# Side-chain changes in a minibinder against a ribosomal-protein-alanine N-acetyltransferase

## The starting design

The starting design was a 91-residue minibinder directed at a ribosomal-protein-alanine N-acetyltransferase from Candidatus Marsarchaeota. All structures and binding effects described here were predicted by computation, and none was measured.

Target sequence: MEELGSIRFVDFEKAHFDGILEVERESFPDPFTRETFEQFLKEENVFIVALEKEKVVGYILATIFQEKAEVVSVAVKNCKRGMGVGYNLFKRLEQRLKELGVRKLFLEVRVSNKAAQKLYAKLGFKQVSTIKSYYADGEDALLMSKELMPLPL

Starting binder sequence: MPWRVVEVEVRARRLGREVRIYYFRFRFRLGDEVVIRFFRIPLPINEGEDDEEHRERLKRKLEAYLDVELLEELEGVDIDEVIRRVARALR

Computed backbone of the complex, before any changes:
């Protein structure tokens, strides 16, 4: 089990759901419901939860399809931002995806969310396209990707 | 001679009332060679959008993935034609 100060990173368990939904509702204007998370969990996936004193402070969920994965939701409680939780969620996700043979990881991010973009660049993601009017308020998304395993020469 | 799309199949699965997942199967041909490629595109349903707005967002998201994944692999492939065929299959 790896830690960041008092914060532990663990695999998802059903007991975490209420905490995950609380962070999701705090983080997004149109948050996913429990039902939607449960439907994503029917896909091949990796779901990692950050805990502080057994309380959920962050999570990341990615679904896998044919050696590629997409982050479907990632969030950290406002009071825990800037402490490296998001960075560590991604590092653990990437390690687990590599172990499962995933070669490329995708995510979408608002063009206005410069902080998240900076984090993703630090993690080694590259902008590969723009999806016009992707979000409900009409904002564009950047499509970003990261190679998790280089192709053989 | 460029790769040509010769078959497009699309299926959708609803995840609750908030997300649809689209599965695409594309068949491409170059002379006697055939390649099949699959894409899975989850697309959140935006509040207040109608079906046509949703399909347009789907096409834009799919196009972004096709550009990233196919242009280097399938020499000469016409992504605009692939999207046109997807549009017909969605109707």
């Amino acid at each position: 089990m790896e830690e960041l100060g008092s914060i532990r990173f663990v695999d998802f368990e059903k007991a975490h759901f209420d905490g995950i939904l609380e962070v999701e509702r705090e983080s997004f204007p149109d948050p996913f419901t429990r039902e939607t998370f449960e439907q994503f969990l029917k896909e091949e996936n990796v779901f990692i939860v950050a805990l502080e004193k057994e309380k959920v402070v962050g999570y990341i969920l990615a679904t896998i399809f044919q050696e590629k994965a997409e982050v479907v939701s990632v969030a950290v409680k406002n009071c825990k931002r800037g402490m490296g939780v998001g960075y560590n969620l991604f590092k653990r996700l990437e390690q687990r995806l590599k172990e499962l043979g995933v070669r490329k990881l995708f995510l979408e991010v608002r063009v206005s969310n410069k902080a998240a973009q900076k984090l993703y660049a630090k993690l080694g993601f590259k902008q590969v396209s723009t999806i016009k009017s992707y979000y409900a308020d009409g904002e564009d998304a950047l499509l970003m990707s990261k190679e998790l395993m280089p192709l053989p020469l | 001679m460029p790769w040509r799309v010769v078959e497009v199949e699309v299926r959708a699965r609803r995840l609750g009332r908030e997300v649809r997942i689209y599965y695409f199967r594309f068949r491409f041909r170059l002379g006697d060679e055939v390649v099949i490629r699959f894409f899975r595109i989850p697309l959140p349903i935006n509040e207040g959008e109608d079906d046509e707005e949703h399909r347009e967002r789907l096409k834009r998201k799919l196009e972004a993935y096709l550009d990233v994944e196919l242009l280097e692999e399938l020499e000469g492939v016409d992504i605009d034609e692939v999207i046109r065929r997807v549009a017909r299959a969605l109707r």

The binder met the target with three strands, a loop and a helix. The strands lay against the target's T33, its helical residues T36, Q39 and F40, and the nearby E43, T63 and F65. The loop reached the target's Y134 and A136. The helix crossed the target's sheet, covering hydrophobic F106, V128, I131 and L143 and charged K68, E70, K104 and E108.

Each variant was made from the template, meaning the best design at that point, and compared with it. Changes always refer to binder residues.

## L15M and Y65Q

Given L15M and Y65Q, the binder was predicted to bind the target less well, and the template was kept. In the first strand, M15 preserved the leucine's packing on target Q39 and F40 and added a backbone hydrogen bond to T36. In the helix, Y65 had rested on target F106 and L143 and hydrogen-bonded to E108, whereas glutamine only grazed F106, L143 and E70. The lost packing was the likelier cause, although the two changes were not separated.

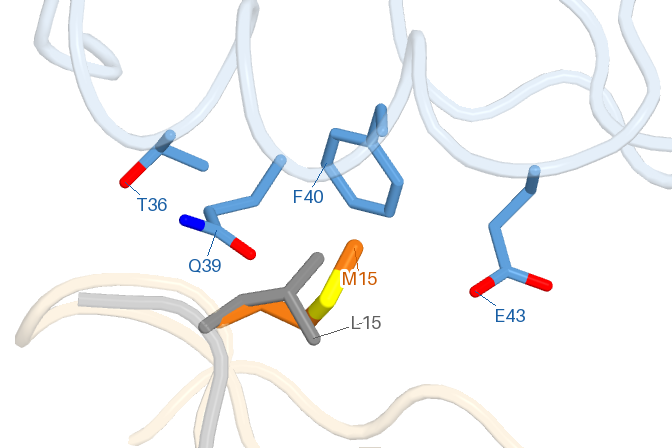
The L15M change beside target T36, Q39, F40 and E43, with the old side chain in gray, the new one in orange and target residues in blue. Only one of the repeated predictions is pictured each time, with dashes for its possible hydrogen bonds; the text goes by what most predictions agree on, which may be fewer bonds.

## K61Y and Y65H

Combining K61Y with Y65H was computed to reduce affinity sharply, and both were discarded. In the template's helix, K61 formed salt bridges with target E70 and E108, packed on I131 and Y134, and hydrogen-bonded to Y134. The variant could not be placed reliably on the target, so its contacts were unknown. Tyrosine lacks the charge that suits those glutamates, and histidine offers less surface than Y65 did, so either change could have contributed.

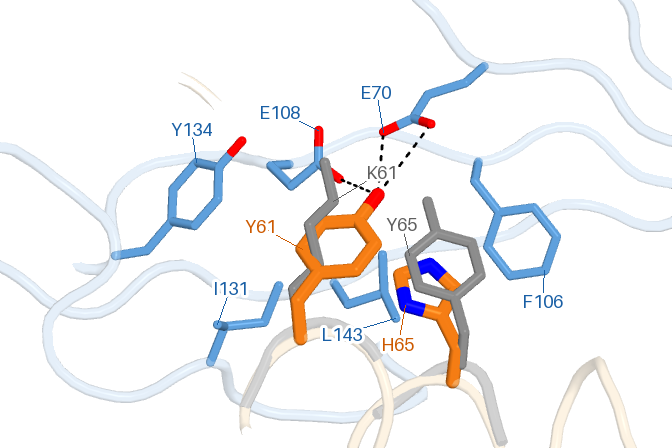
The K61Y and Y65H changes with target E70, F106, E108, I131, Y134 and L143.

## Y65R

Predicted binding after Y65R alone was on par with that of the template, which was retained. Arginine still packed on target F106 and L143, and exchanged the hydrogen bond to E108 for a salt bridge with E70. Elsewhere, binder E69 lost its salt bridge with target K104, while binder E18 and N46 gained packing on target F32 and Y135, respectively. A long side chain with a polar tip apparently could stand in for the aromatic ring.

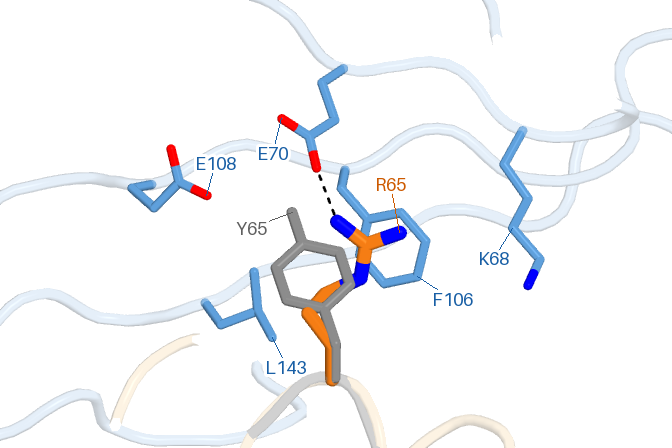
The Y65R change with target K68, E70, F106, E108 and L143.

## L15V and K61R

With L15V and K61R, the modelled grip on the target was much looser than before, and neither was adopted. The shorter V15 packed on target T36 and Q39 but no longer reached F40, which binder I21 now touched. R61 reproduced the lysine's contacts, although binder N46 lost its hydrogen bond to the backbone of target Y134. These modest differences did not explain so large a decline, and it could not be assigned to either change.

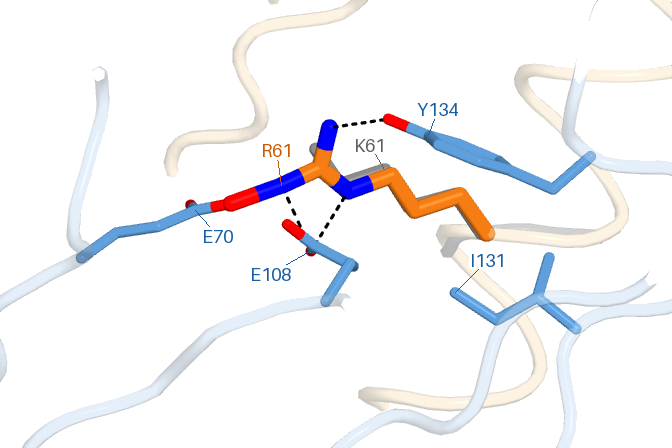
The K61R change with target E70, E108, I131 and Y134.

## R57V

R57V was predicted to make little difference, and the template stood. The helix residue R57 had hydrogen-bonded to the backbone of target Y134, whereas valine packed against that residue. Binder N46 also lost its bond to the same backbone. This suggested that these hydrogen bonds contributed little, or that the new packing offset their loss.

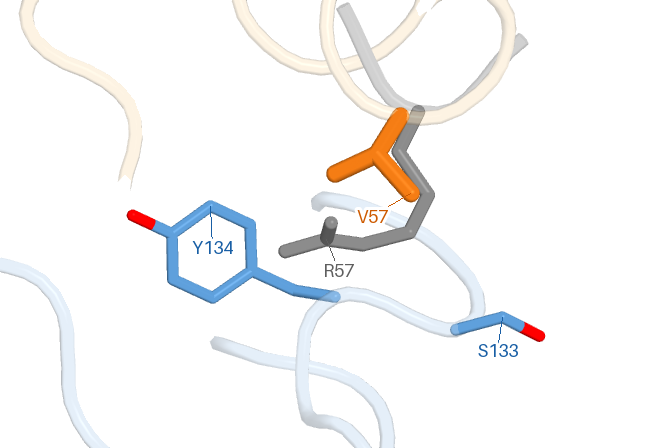
The R57V change beside target S133 and Y134.

## N46D and K61Q

On receiving N46D and K61Q, the binder was expected to bind far more weakly, so the pair was dropped. No dependable binding arrangement emerged. The loop residue N46 had bonded to the backbone of target Y134 and packed on A136, while K61 had paired with target E70 and E108. Adding a negative charge and removing a positive one plausibly suited this acidic region poorly, but the individual effects remained unresolved.

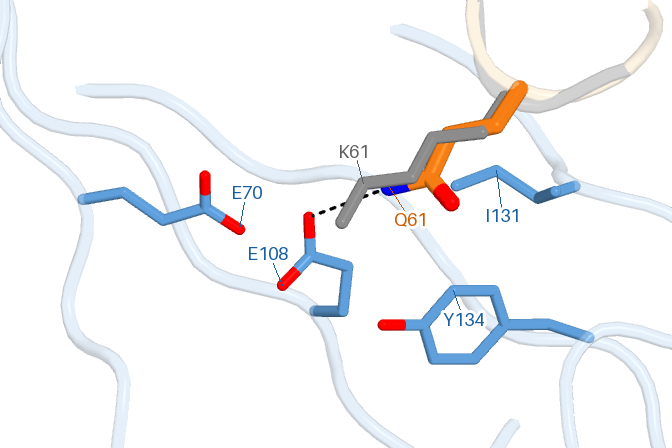
The K61Q change with target E70, E108, I131 and Y134.

## N46Y and E47P

The loop changes N46Y and E47P together enhanced predicted affinity, and this variant became the template. Y46 kept the hydrogen bond to the backbone of target Y134 and the packing on A136, and extended that packing to Y135. E47 had only brushed target A136, and proline made no persistent contact. The larger aromatic surface may have helped, as may a stiffer, less acidic loop, but neither change was tested alone.

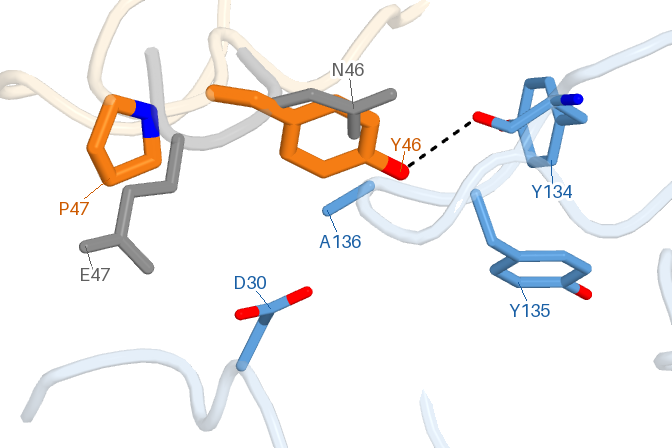
The N46Y and E47P changes with target D30, Y134, Y135 and A136.

## K61V

Computed binding after K61V fell far below that of the new template, and lysine was retained. Valine still packed on target I131 and Y134, but lost the salt bridges with E70 and E108 and the hydrogen bond to Y134. New packing between binder P42 and target F40 did not compensate. This variant isolated position 61 and implied that hydrophobic contact there was insufficient without the lysine's long reach and charged tip.

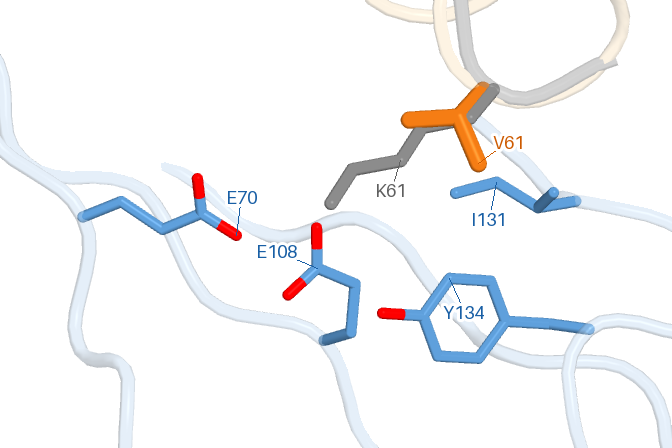
The K61V change with target E70, E108, I131 and Y134.

## K61H and Y65R

The variant carrying K61H and Y65R had a far weaker predicted hold on the target and was set aside. Histidine hydrogen-bonded to target E108 and packed on I131, but formed no salt bridge and lost contact with Y134. R65 again paired with target E70 and packed on F106 and L143, and binder E69 again lost its bridge to target K104. Because Y65R alone had been roughly neutral on the earlier template, the shorter, mostly uncharged histidine was the probable cause.

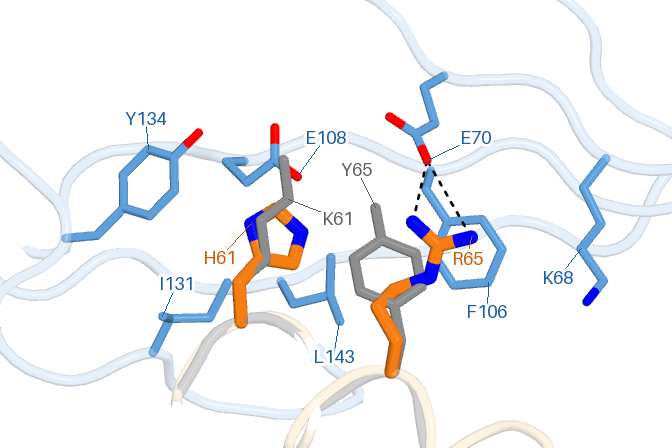
The K61H and Y65R changes with target K68, E70, F106, E108, I131, Y134 and L143.

## R40Q

R40Q was essentially a wash in the predictions and was not carried forward. In the third strand, R40 had formed a salt bridge with target E43, hydrogen-bonded to T63 and packed on F65. Glutamine kept the same partners, with a hydrogen bond replacing the salt bridge. Contacts also appeared elsewhere, including a hydrogen bond from binder Y65 to target E70. A positive charge thus seemed dispensable here when hydrogen bonding was preserved.

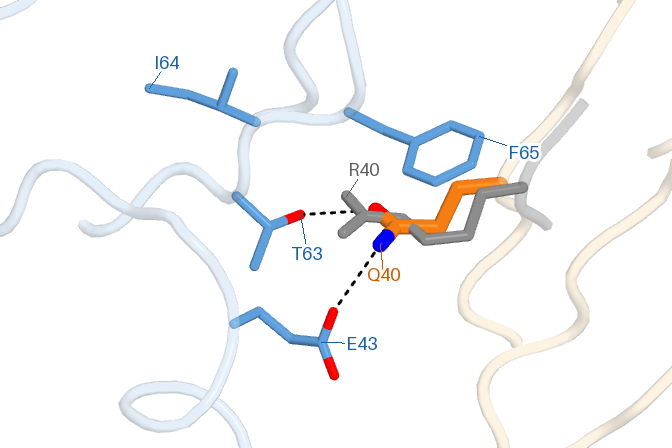
The R40Q change with target E43, T63, I64 and F65.

## F38Y

With F38Y, the binder was expected to bind much as before, and the template remained. Also in the third strand, F38 had packed on target F65 and Q66, while tyrosine touched only F65. The added hydroxyl found no partner on the target, and the ring contact common to both residues was presumably what mattered.

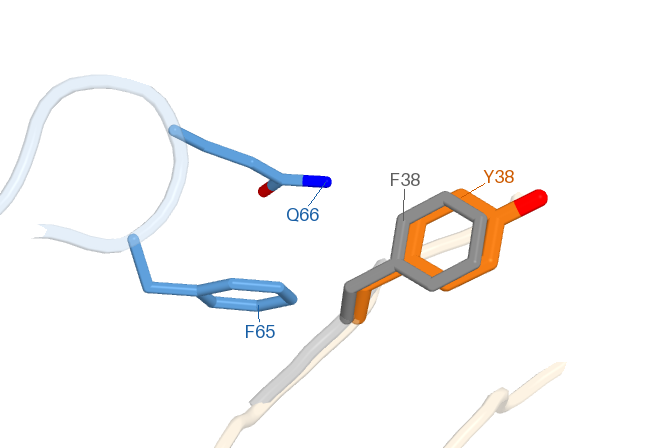
The F38Y change beside target F65 and Q66.

## L15E and V68P

L15E with V68P greatly reduced modelled affinity, and both were rejected. E15 kept contact with target Q39 but lost F40 and brought a negative charge close to target E43. In the helix, V68 had packed on target F106 and V128, whereas proline made no lasting contact. Binder V19, P42 and P44 gained some packing. Charge repulsion, lost hydrophobic contact and proline's tendency to distort helices were all plausible causes that this variant could not distinguish.

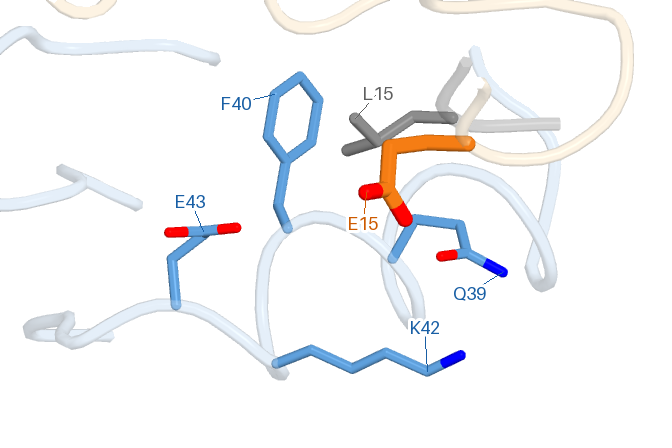
The L15E change with target Q39, F40, K42 and E43.

## R40F

Binding after R40F was predicted to be much poorer than the template's, so arginine stayed. The phenylalanine packed on target E43, T63 and F65, but could form neither the salt bridge nor the hydrogen bond. Binder Y65 gained a hydrogen bond to target E70, as it had with R40Q. The contrast with glutamine suggested that target E43 and T63 needed a polar partner, which a bulky nonpolar ring could not supply.

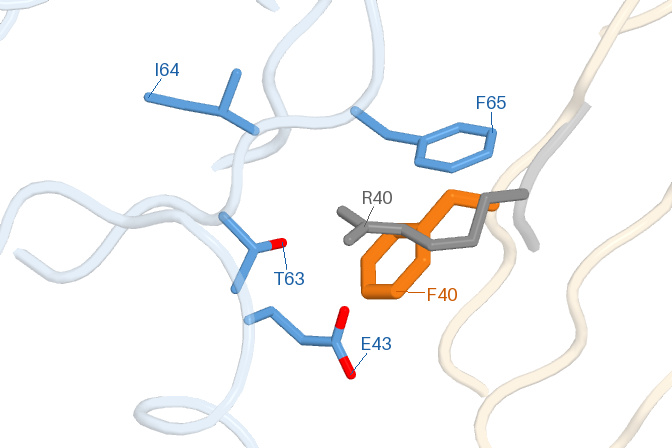
The R40F change with target E43, T63, I64 and F65.

## A64D

The computed grip of the A64D variant was far looser than before, and the change was abandoned. The helix residue A64 had sat in light contact with target S129, I131 and L143. With aspartate, no trustworthy model of the complex was obtained. A larger, charged side chain probably could not be accommodated against this mostly hydrophobic patch, even though alanine had made so little contact.

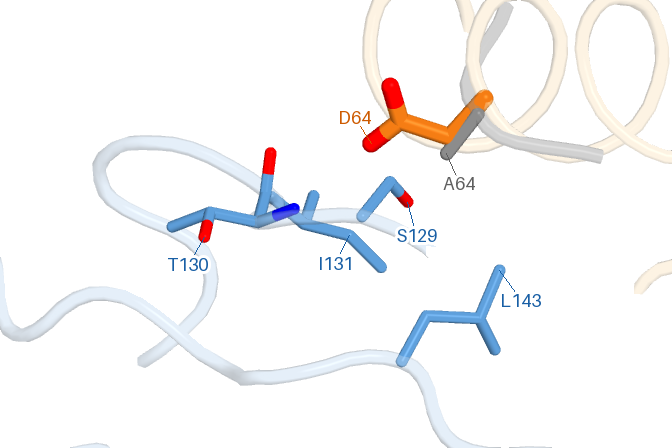
The A64D change with target S129, T130, I131 and L143.

## E18Q

E18Q was predicted to be an improvement and was carried forward. In the second strand, E18 had hydrogen-bonded to target T33 and T36 and packed on T33. Glutamine kept those hydrogen bonds, also bonded to the backbone of P31 and T33, and packed on F32 and T36. Binder P47 now touched target D30, while binder F38 lost contact with target Q66. Unlike a carboxylate, an amide can donate hydrogen bonds to backbone carbonyls, which may explain the gain, along with the removal of a negative charge near target D30.

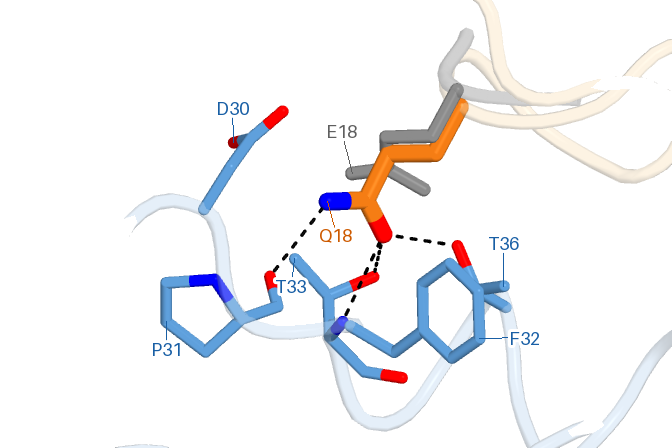
The E18Q change with target D30, P31, F32, T33 and T36.

## The resulting design

The best design overall carried E18Q, N46Y and E47P. It was predicted to bind far better than the starting design, and its interface was modelled with confidence.

Final binder sequence: MPWRVVEVEVRARRLGRQVRIYYFRFRFRLGDEVVIRFFRIPLPIYPGEDDEEHRERLKRKLEAYLDVELLEELEGVDIDEVIRRVARALR

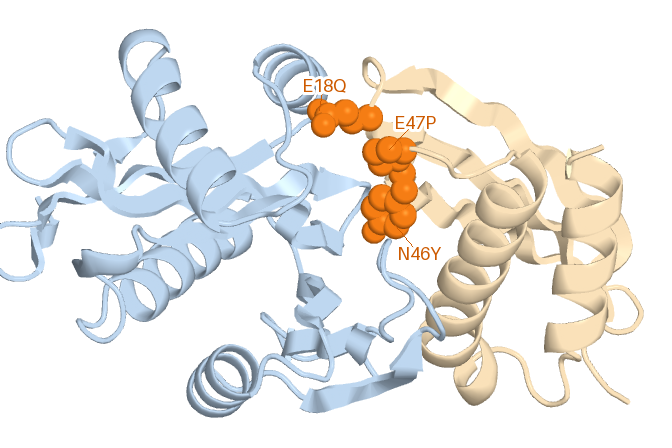
The whole final complex, with the target in pale blue, the binder in pale orange and the side chains that differ from the start as orange spheres.

## What the target wants from a binder

On the binder's helix, the predictions favored lysine at position 61, reaching target E70 and E108 while lying against I131 and Y134. Every variant that replaced it fared much worse, although only valine was tested alone. They also favored small alanine at 64 and a side chain at 65 able to cover target F106 and L143, either tyrosine or arginine. Position 57 accepted arginine or valine.

On the strands, the predictions favored glutamine over glutamate at 18, against target P31 to T36, and a hydrogen-bonding residue, arginine or glutamine, at 40, facing target E43 and T63. Either phenylalanine or tyrosine served at 38, against target F65. In the loop, Y46 and P47 were favored as a pair, with the tyrosine lying along target Y134 to A136.

The clearest choices to avoid were valine at 61, aspartate at 64 and phenylalanine at 40. Hydrophobic L15 against target F40, and V68 against target F106 and V128, also appeared worth keeping, though their replacements were examined only alongside other changes.